Client: My target is a SUKH-4 immunity protein, with this sequence: MTQIISKENRLNELLNFGFPKEFIENIGKIPEIAYRVEDVEGAYFYLPTILSYTILNGKSILPIYGSGESFWVLIDDNESQKIIKFELECDQIYTDYGDNWELLLMDIMIEYFDDHIDDEIGIEKFQSVANKIGFNKSEALFGLRNLSIDEYNEKPEDMEQWRNEIAKELKILTS

The starting design is a 63-residue minibinder: PPSRPDLTKKQRDRIRKNSPPTPEEEAAFAALMAATRAGDAEASPEALDRWRSLRLARWLREQ

Predicted structure:
């Protein structure tokens, strides 16, 4: 049976899954990433209209956060729980994080770095944002992410593979 | 609805950021929001399909 976990139960369920308390408590409240990590209200507003999507149907759905018409949810099919990102307009998983909440936090930090590539943010500001979401590998990620723009842009078709290689180096992914 | 083009994540984000909705797409989204806010289970799937079709057509045009 398809169901959306209520806002009342959301915090406890996310903590039980393993998200850092900092992340859950600060969703929607971090100015530096407010465009990318909005509160959960949009997800609760739109999800009832798309419960028939094949990626959601028959599952327990727990909204994590949103950004415009993009949603990050924890889905449970009675065998496993996994984090997915998807978009309102598309009945397809955009990003499948499995049970790896740390990988999601790494992606948030990568997007923060990318959004500010021309601003030359320093390690202190990068770490400040990471601390607000409970991401503990910001120094190492900052160093890897400071690779030349040319190297970054040379692999646009392999962006997921490039990201996974970083995650493996940081011990966020094992294989 | 038409299939979404096989774009990279970066390409989709760039198009979404730089290609504003058409007036017809905006009207379809407003209809979707109105049906959703009203809890109209019959109108909401139809409004969703129309908005999705217009948005995906714009994505195909802009890729």
């Amino acid at each position: 049976m398809t169901q959306i976990i209520s806002k009342e139960n959301r915090l406890n369920e996310l903590l039980n899954f393993g998200f850092p308390k900092e992340f859950i408590e600060n969703i929607g409240k971090i100015p530096e990433i407010a465009y990318r990590v909005e509160d959960v209200e949009g997800a609760y507003f739109y999800l009832p209209t798309i419960l028939s999507y094949t990626i959601l149907n028959g599952k327990s759905i727990l909204p994590i956060y949103g950004s415009g018409e993009s949603f990050w949810v924890l889905i449970d099919d009675n065998e496993s729980q996994k984090i997915i990102k998807f978009e309102l307009e598309c009945d397809q998983i955009y990003t499948d994080y499995g049970d790896n909440w740390e990988l999601l936090l790494m992606d948030i930090m990568i997007e923060y770095f990318d959004d500010h590539i021309d601003d030359e943010i320093g390690i202190e500001k990068f770490q400040s944002v990471a601390n607000k979401i409970g991401f503990n590998k910001s120094e190492a990620l900052f160093g890897l992410r400071n690779l030349s723009i040319d190297e970054y842009n040379e692999k646009p078709e392999d962006m997921e593979q490039w990201r996974n290689e970083i995650a493996k180096e940081l011990k966020i992914l094992t294989s | 609805p038409p299939s979404r083009p096989d774009l990279t994540k970066k390409q989709r984000d760039r198009i979404r950021k730089n290609s504003p909705p058409t007036p017809e797409e905006e009207a379809a989204f407003a209809a979707l929001m109105a049906a959703t806010r009203a809890g109209d289970a019959e109108a909401s799937p139809e409004a969703l399909d129309r908005w999705r079709s217009l948005r995906l057509a714009r994505w195909l045009r802009e890729q």

What is the site like?

Consultant: The target offers a largely hydrophobic patch of Phe45, Tyr46, Thr49, Ile50, Tyr53 and Leu88, an acidic group of Glu69, Glu87 and Glu89, and a strand bearing Tyr94. Every structure and binding effect we discuss is a computational prediction, not a measurement.

Client: Does the Leu48Phe mutant enhance binding to the target?

Consultant: No, it reduces predicted binding. Leu48, in the binder's third helix, nestles against the target's Ile50, Tyr53 and Leu88. With phenylalanine there is no reliable pose, perhaps because the ring is too bulky.

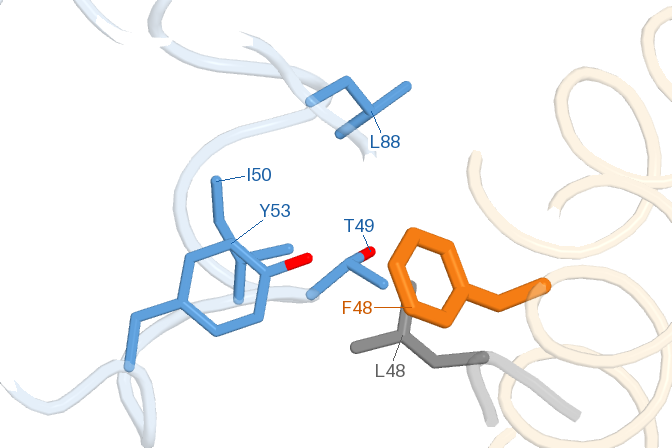
Leu48Phe beside target Ile50, Tyr53 and Leu88, with the old side chain gray, the new one orange and target residues blue. Each close-up shows one of several predicted models, with close polar atoms joined by dashes; the discussion ignores those that don't recur across predictions.

Client: Tell me whether Asp13Pro/Arg16Glu gains or loses affinity.

Consultant: It loses predicted affinity, and its placement becomes uncertain. In the first helix, Asp13 only grazes the target, but Arg16 forms salt bridges with target Glu87 and Glu89. Glutamate could repel those acids, and proline could disrupt the helix.

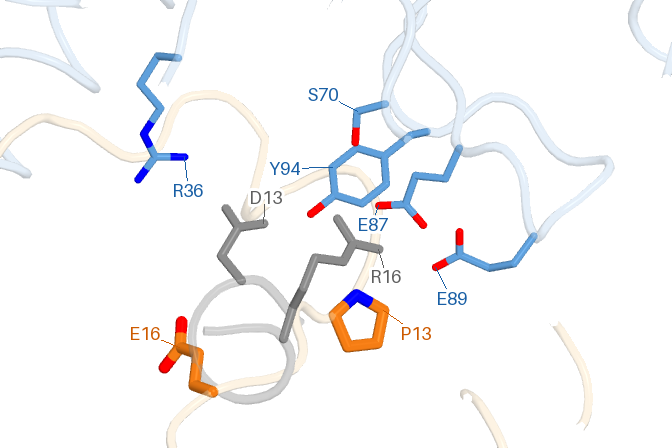
Asp13Pro/Arg16Glu overlaid on the earlier pose, near target Glu87, Glu89 and Tyr94.

Client: Briefly: Lys10His/Leu48Pro and binding?

Consultant: Impairs it severely in the prediction, leaving no dependable pose. Lys10, in the first helix, hardly meets the target, so I suspect the proline, which removes leucine's packing surface and may kink the third helix.

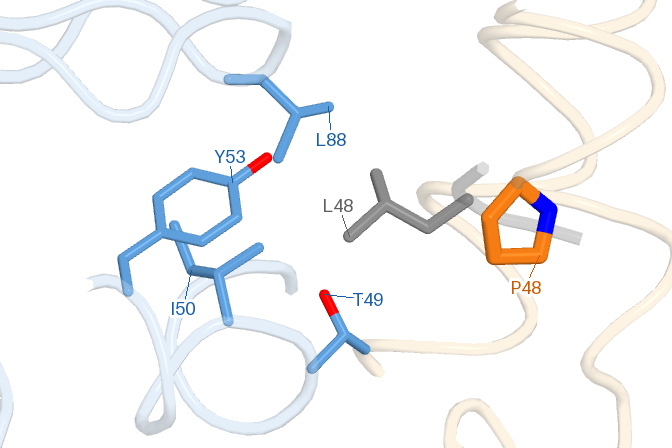
Leu48Pro overlaid on the earlier pose, near target Ile50, Tyr53 and Leu88.

Client: How's binding affected by Arg4Glu/Arg52Lys?

Consultant: It isn't, really, as modelled, so we keep the start. Loop position 4 skims the target either way. Arg52, in the third helix, lies against target Tyr53 and Glu89 and hydrogen-bonds to the Glu89 backbone; lysine still touches Glu89 but bonds to Tyr53. The binder shifts, its Lys9 gaining a salt bridge to target Glu160 while its Phe29 leaves target Tyr46, changes that may cancel.

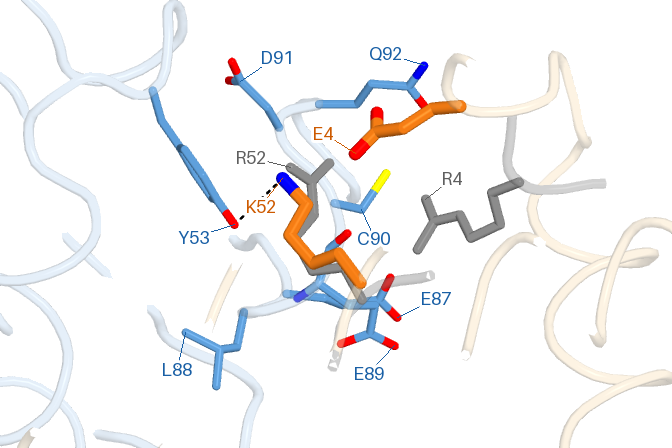
Arg4Glu/Arg52Lys with target Tyr53, Glu89, Cys90 and Gln92.

Client: Does Leu32Ile enhance binding?

Consultant: No, predicted binding falls sharply, with no trustworthy pose. Leu32, in the second helix, only brushes target Leu88, so contacts don't explain this. Isoleucine's branch near the backbone might disturb the binder's own packing.

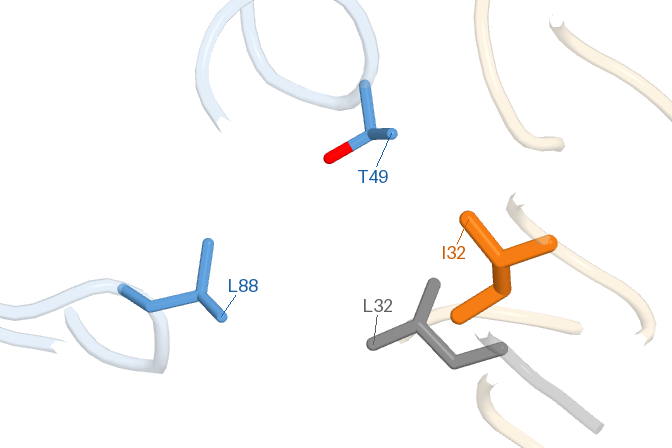
Leu32Ile with target Thr49 and Leu88.

Client: Tell me whether Arg52Phe gains or loses affinity.

Consultant: It loses a great deal of predicted affinity and cannot be placed reliably. Phenylalanine lacks the charge and side-chain hydrogen bonding of arginine and lysine, which probably matter beside target Tyr53 and Glu89.

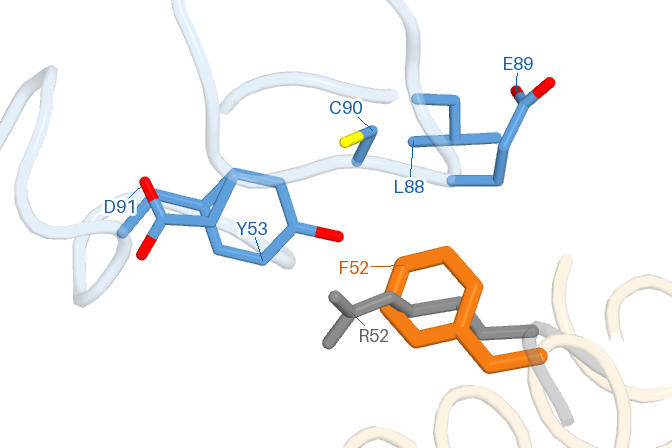
Arg52Phe overlaid on the earlier pose, near target Tyr53 and Glu89.

Client: Briefly: Trp51Glu and binding?

Consultant: Impairs it badly, as computed. Trp51, in the third helix, rests on target Leu88 and Glu89. The mutant has no clear pose, plausibly because it trades a broad ring for a negative charge beside an acid.

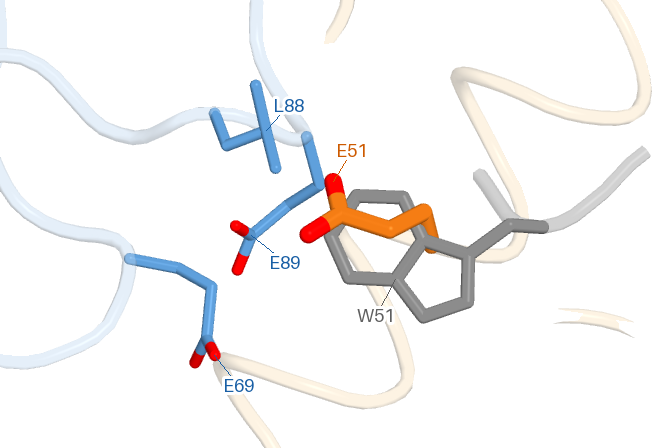
Trp51Glu overlaid on the earlier pose, near target Glu69, Leu88 and Glu89.

Client: How's binding affected by Arg12Phe?

Consultant: Negatively, in the prediction. Arg12, in the first helix, lies against target Tyr94, and with phenylalanine the docking is uncertain. A flexible, positive side chain may suit this acidic neighbourhood better.

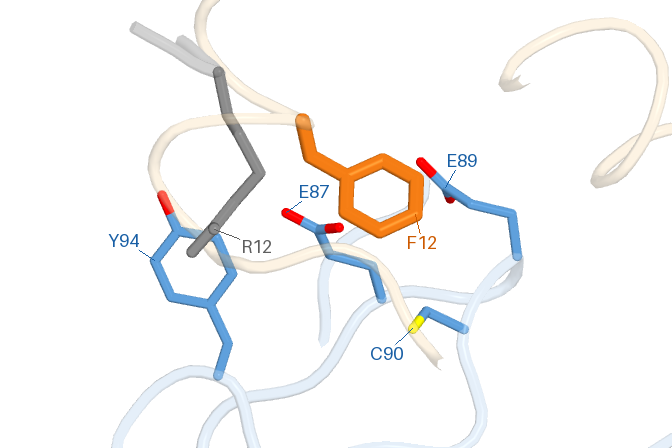
Arg12Phe overlaid on the earlier pose, near target Glu87, Glu89 and Tyr94.

Client: Does Leu32Trp/Arg55Tyr enhance binding?

Consultant: No, it greatly reduces expected binding, and no convincing pose emerges. Arg55, in the third helix, makes salt bridges to target Glu69 and Glu89 that tyrosine cannot replace. Tryptophan may also crowd position 32, so either could be responsible.

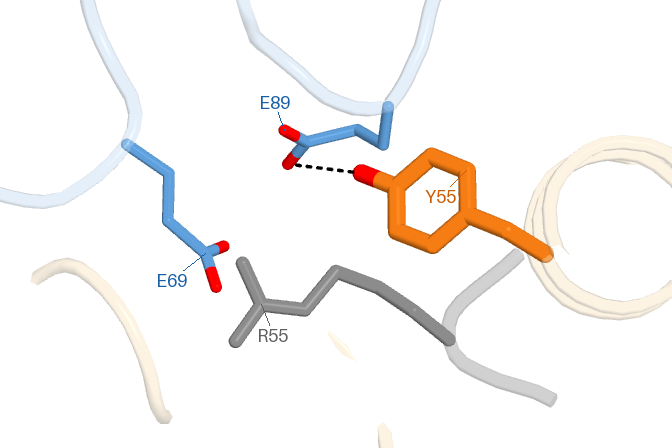
Arg55Tyr with target Glu69 and Glu89.

Client: Tell me whether Thr36Leu/Trp51Ala gains or loses affinity.

Consultant: It loses modelled affinity, and its position is unresolved. Thr36, in the second helix, sits against target Phe45 and Thr49, where leucine may fit poorly. Alanine also removes the ring that covers target Leu88 and Glu89. I can't separate the effects.

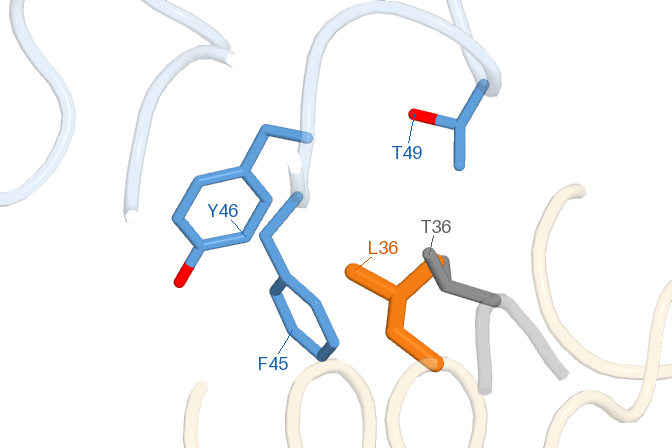
Thr36Leu with target Phe45, Tyr46 and Thr49.

Client: Briefly: Met33Val and binding?

Consultant: Improves it, by prediction, and this becomes the working design. Met33, in the second helix, only skims target Phe45 and Tyr46, whereas valine packs against Phe45. Binder Leu32 and Ser44 also gain contact with target Tyr46 and Thr49, respectively, so the shorter side chain may let the surfaces settle together.

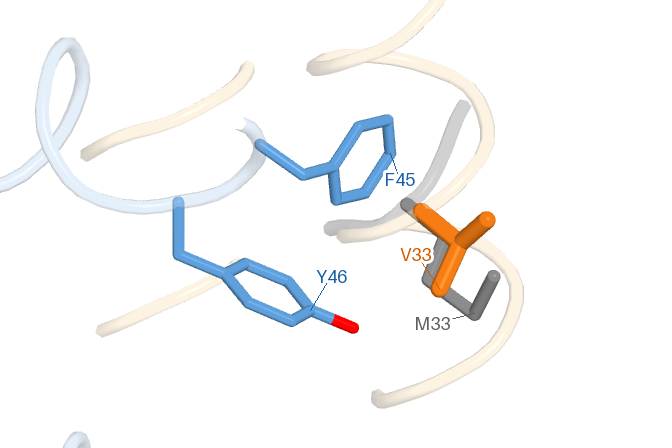
Met33Val with target Phe45 and Tyr46.

Client: How's binding affected by adding Arg4Val?

Consultant: Positively, as predicted, so the mutation stays. In the working design Arg4 leans on target Tyr94; valine instead meets Cys90 and Gln92, a loop that may suit a nonpolar neighbour. Binder Trp59 also reaches Cys90, though Leu32 loses its packing against target Tyr46, as does Leu48 against target Leu88.

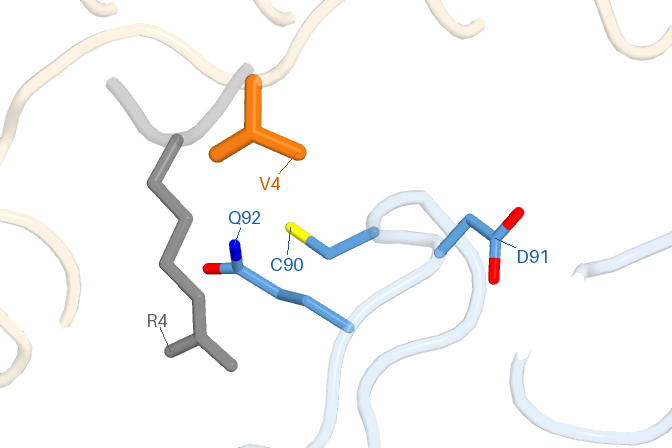
Arg4Val with the old binder overlaid on the new pose, near target Cys90, Asp91 and Gln92.

Client: Does Lys9Glu/Arg12Leu enhance binding?

Consultant: No, it reduces predicted binding. Lys9, in the first helix, contacts target Tyr94 and hydrogen-bonds to its backbone; glutamate pairs with target Lys85 instead. Arg12 now has a salt bridge to target Glu87 and a hydrogen bond to Gln92, while leucine keeps only the Tyr94 packing. The new ion pair apparently cannot repay those losses.

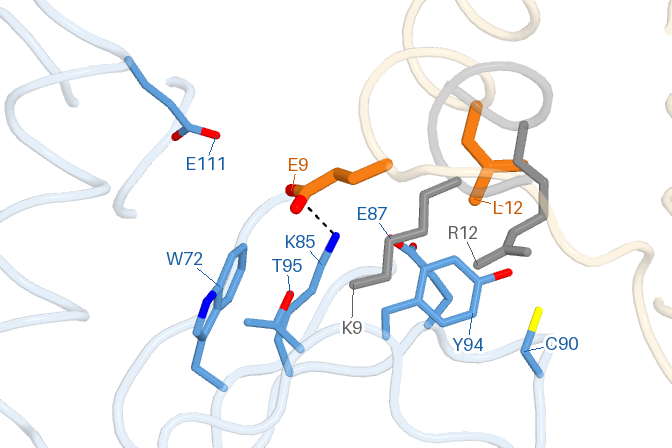
Lys9Glu/Arg12Leu with target Lys85, Glu87 and Tyr94.

Client: Tell me whether Val4Met/Trp59Tyr gains or loses affinity.

Consultant: It gains predicted affinity, and both mutations join the working design. Methionine keeps target Cys90 and exchanges Gln92 for Glu89. In the third helix, Tyr59 gives up tryptophan's Cys90 contact but adds a hydrogen bond to Glu89. Binder Arg12 also gains a salt bridge to Glu89. Fuller engagement of that acid may explain the gain, though neither mutation can be credited alone.

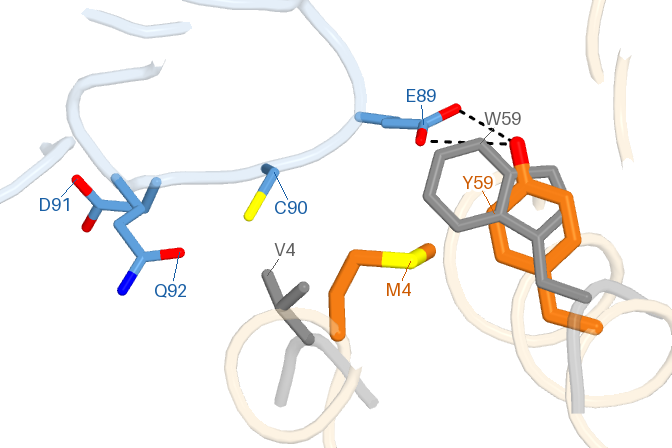
Val4Met/Trp59Tyr with target Glu89, Cys90 and Gln92.

Client: Briefly: Met4Val/Arg16Tyr and binding?

Consultant: Impairs it heavily, as modelled. Valine holds no steady contact here, and tyrosine replaces Arg16's salt bridges to target Glu87 and Glu89 with a hydrogen bond to Glu89. Binder Lys9 also loses its bond to target Tyr94. Since valine serves well in an earlier design, the lost charge seems the likelier cause.

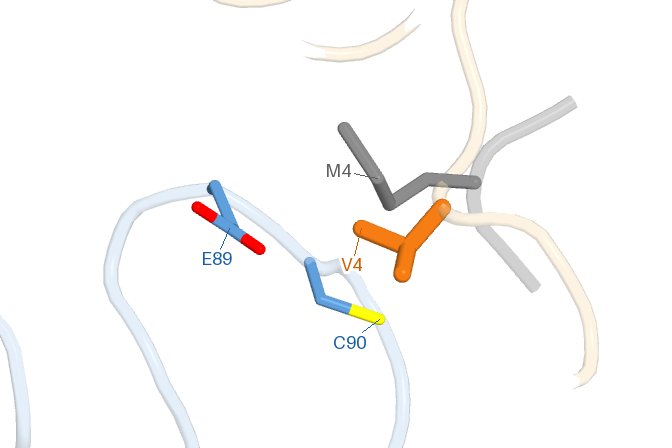
Met4Val with target Glu89 and Cys90.

Client: How's binding affected by Asp13Arg/Trp51Phe?

Consultant: Hardly at all in the prediction, so neither mutation is kept. Asp13 now hydrogen-bonds to target Tyr94 but sits near the like-charged Glu87; arginine has no lasting contact. Trp51 touches target Glu69, Leu88 and Glu89, and phenylalanine only Leu88. A smaller ring may suffice, or relieved repulsion may offset the losses.

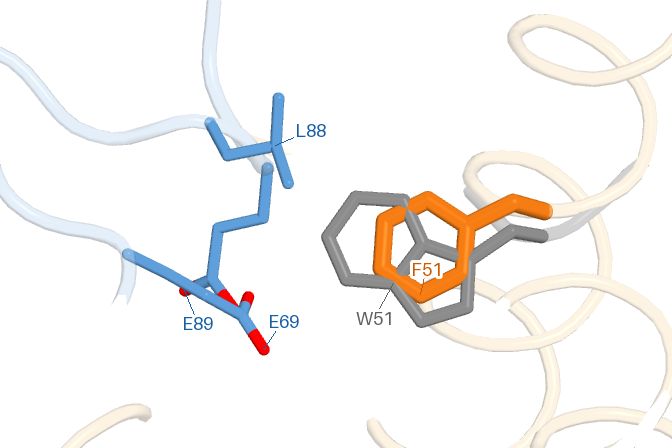
Trp51Phe with target Glu69, Leu88 and Glu89.

Client: Does Ser44Tyr/Arg55Tyr enhance binding?

Consultant: No, computed binding is far weaker, without a credible pose. Ser44, in the third helix, hydrogen-bonds to target Thr49, where tyrosine may not fit. Arg55's salt bridges are again removed, although that mutation never appears alone.

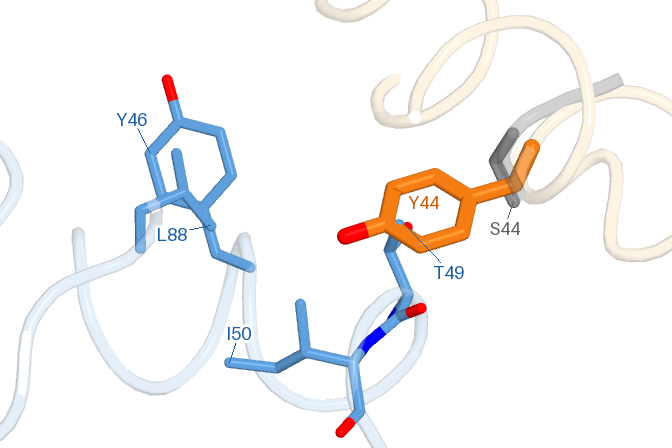
Ser44Tyr overlaid on the earlier pose, near target Tyr46, Thr49 and Ile50.

Client: Tell me whether Pro5Asn/Pro45Val gains or loses affinity.

Consultant: It gains predicted affinity, and both mutations are kept. Loop residue 5 moves from target Cys90 to Gln92, while residue 45, in the third helix, goes from no steady contact to grazing Thr49. Binder Phe29 and Leu32 gain packing against target Tyr46, though Thr36 loses a hydrogen bond to target Thr49 and Leu48 leaves target Tyr53. Replacing either proline may relax the backbone.

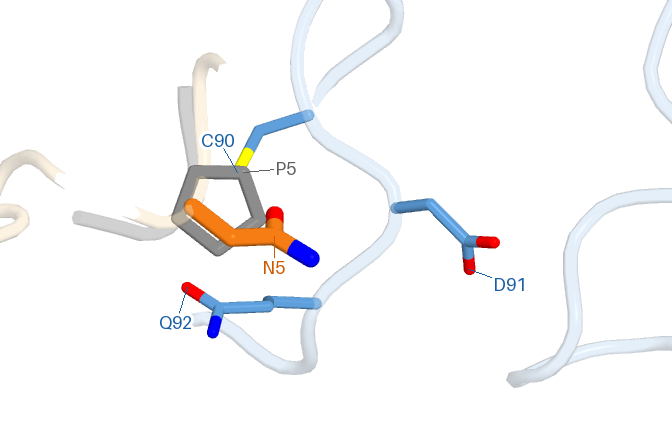
Pro5Asn with target Cys90, Asp91 and Gln92.

Client: Which design is best overall?

Consultant: That one, carrying Arg4Met/Pro5Asn/Met33Val/Pro45Val/Trp59Tyr. Its predicted binding is far better than the start's, with a confidently modelled interface: PPSMNDLTKKQRDRIRKNSPPTPEEEAAFAALVAATRAGDAEASVEALDRWRSLRLARYLREQ

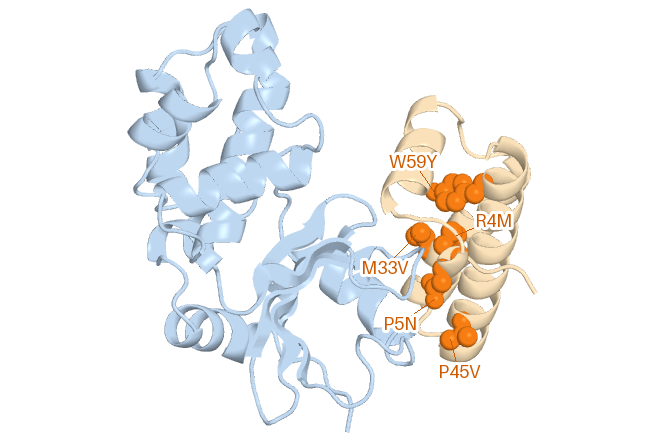
The whole final complex, with the target pale blue, the binder pale orange and side chains that differ from the start as orange spheres.

Client: So what does this target want from a binder?

Consultant: The predictions favor positive side chains at binder positions 12, 16, 52 and 55, around target Glu69, Glu87 and Glu89, with Tyr59 hydrogen-bonding to Glu89 and Lys9 holding the target's Tyr94 backbone. Against the hydrophobic patch they favor leucine at 32 and 48, compact valine at 33 and an aromatic ring at 51, supported by binder Phe29 and Thr36. Beside target Cys90, they favor a nonpolar residue at 4.

They disfavor aromatic replacements for those arginines, isoleucine at 32, phenylalanine at 48 and glutamate at 51. Paired mutations also suggest avoiding prolines in the helices, an acid at 16 and bulk at 44.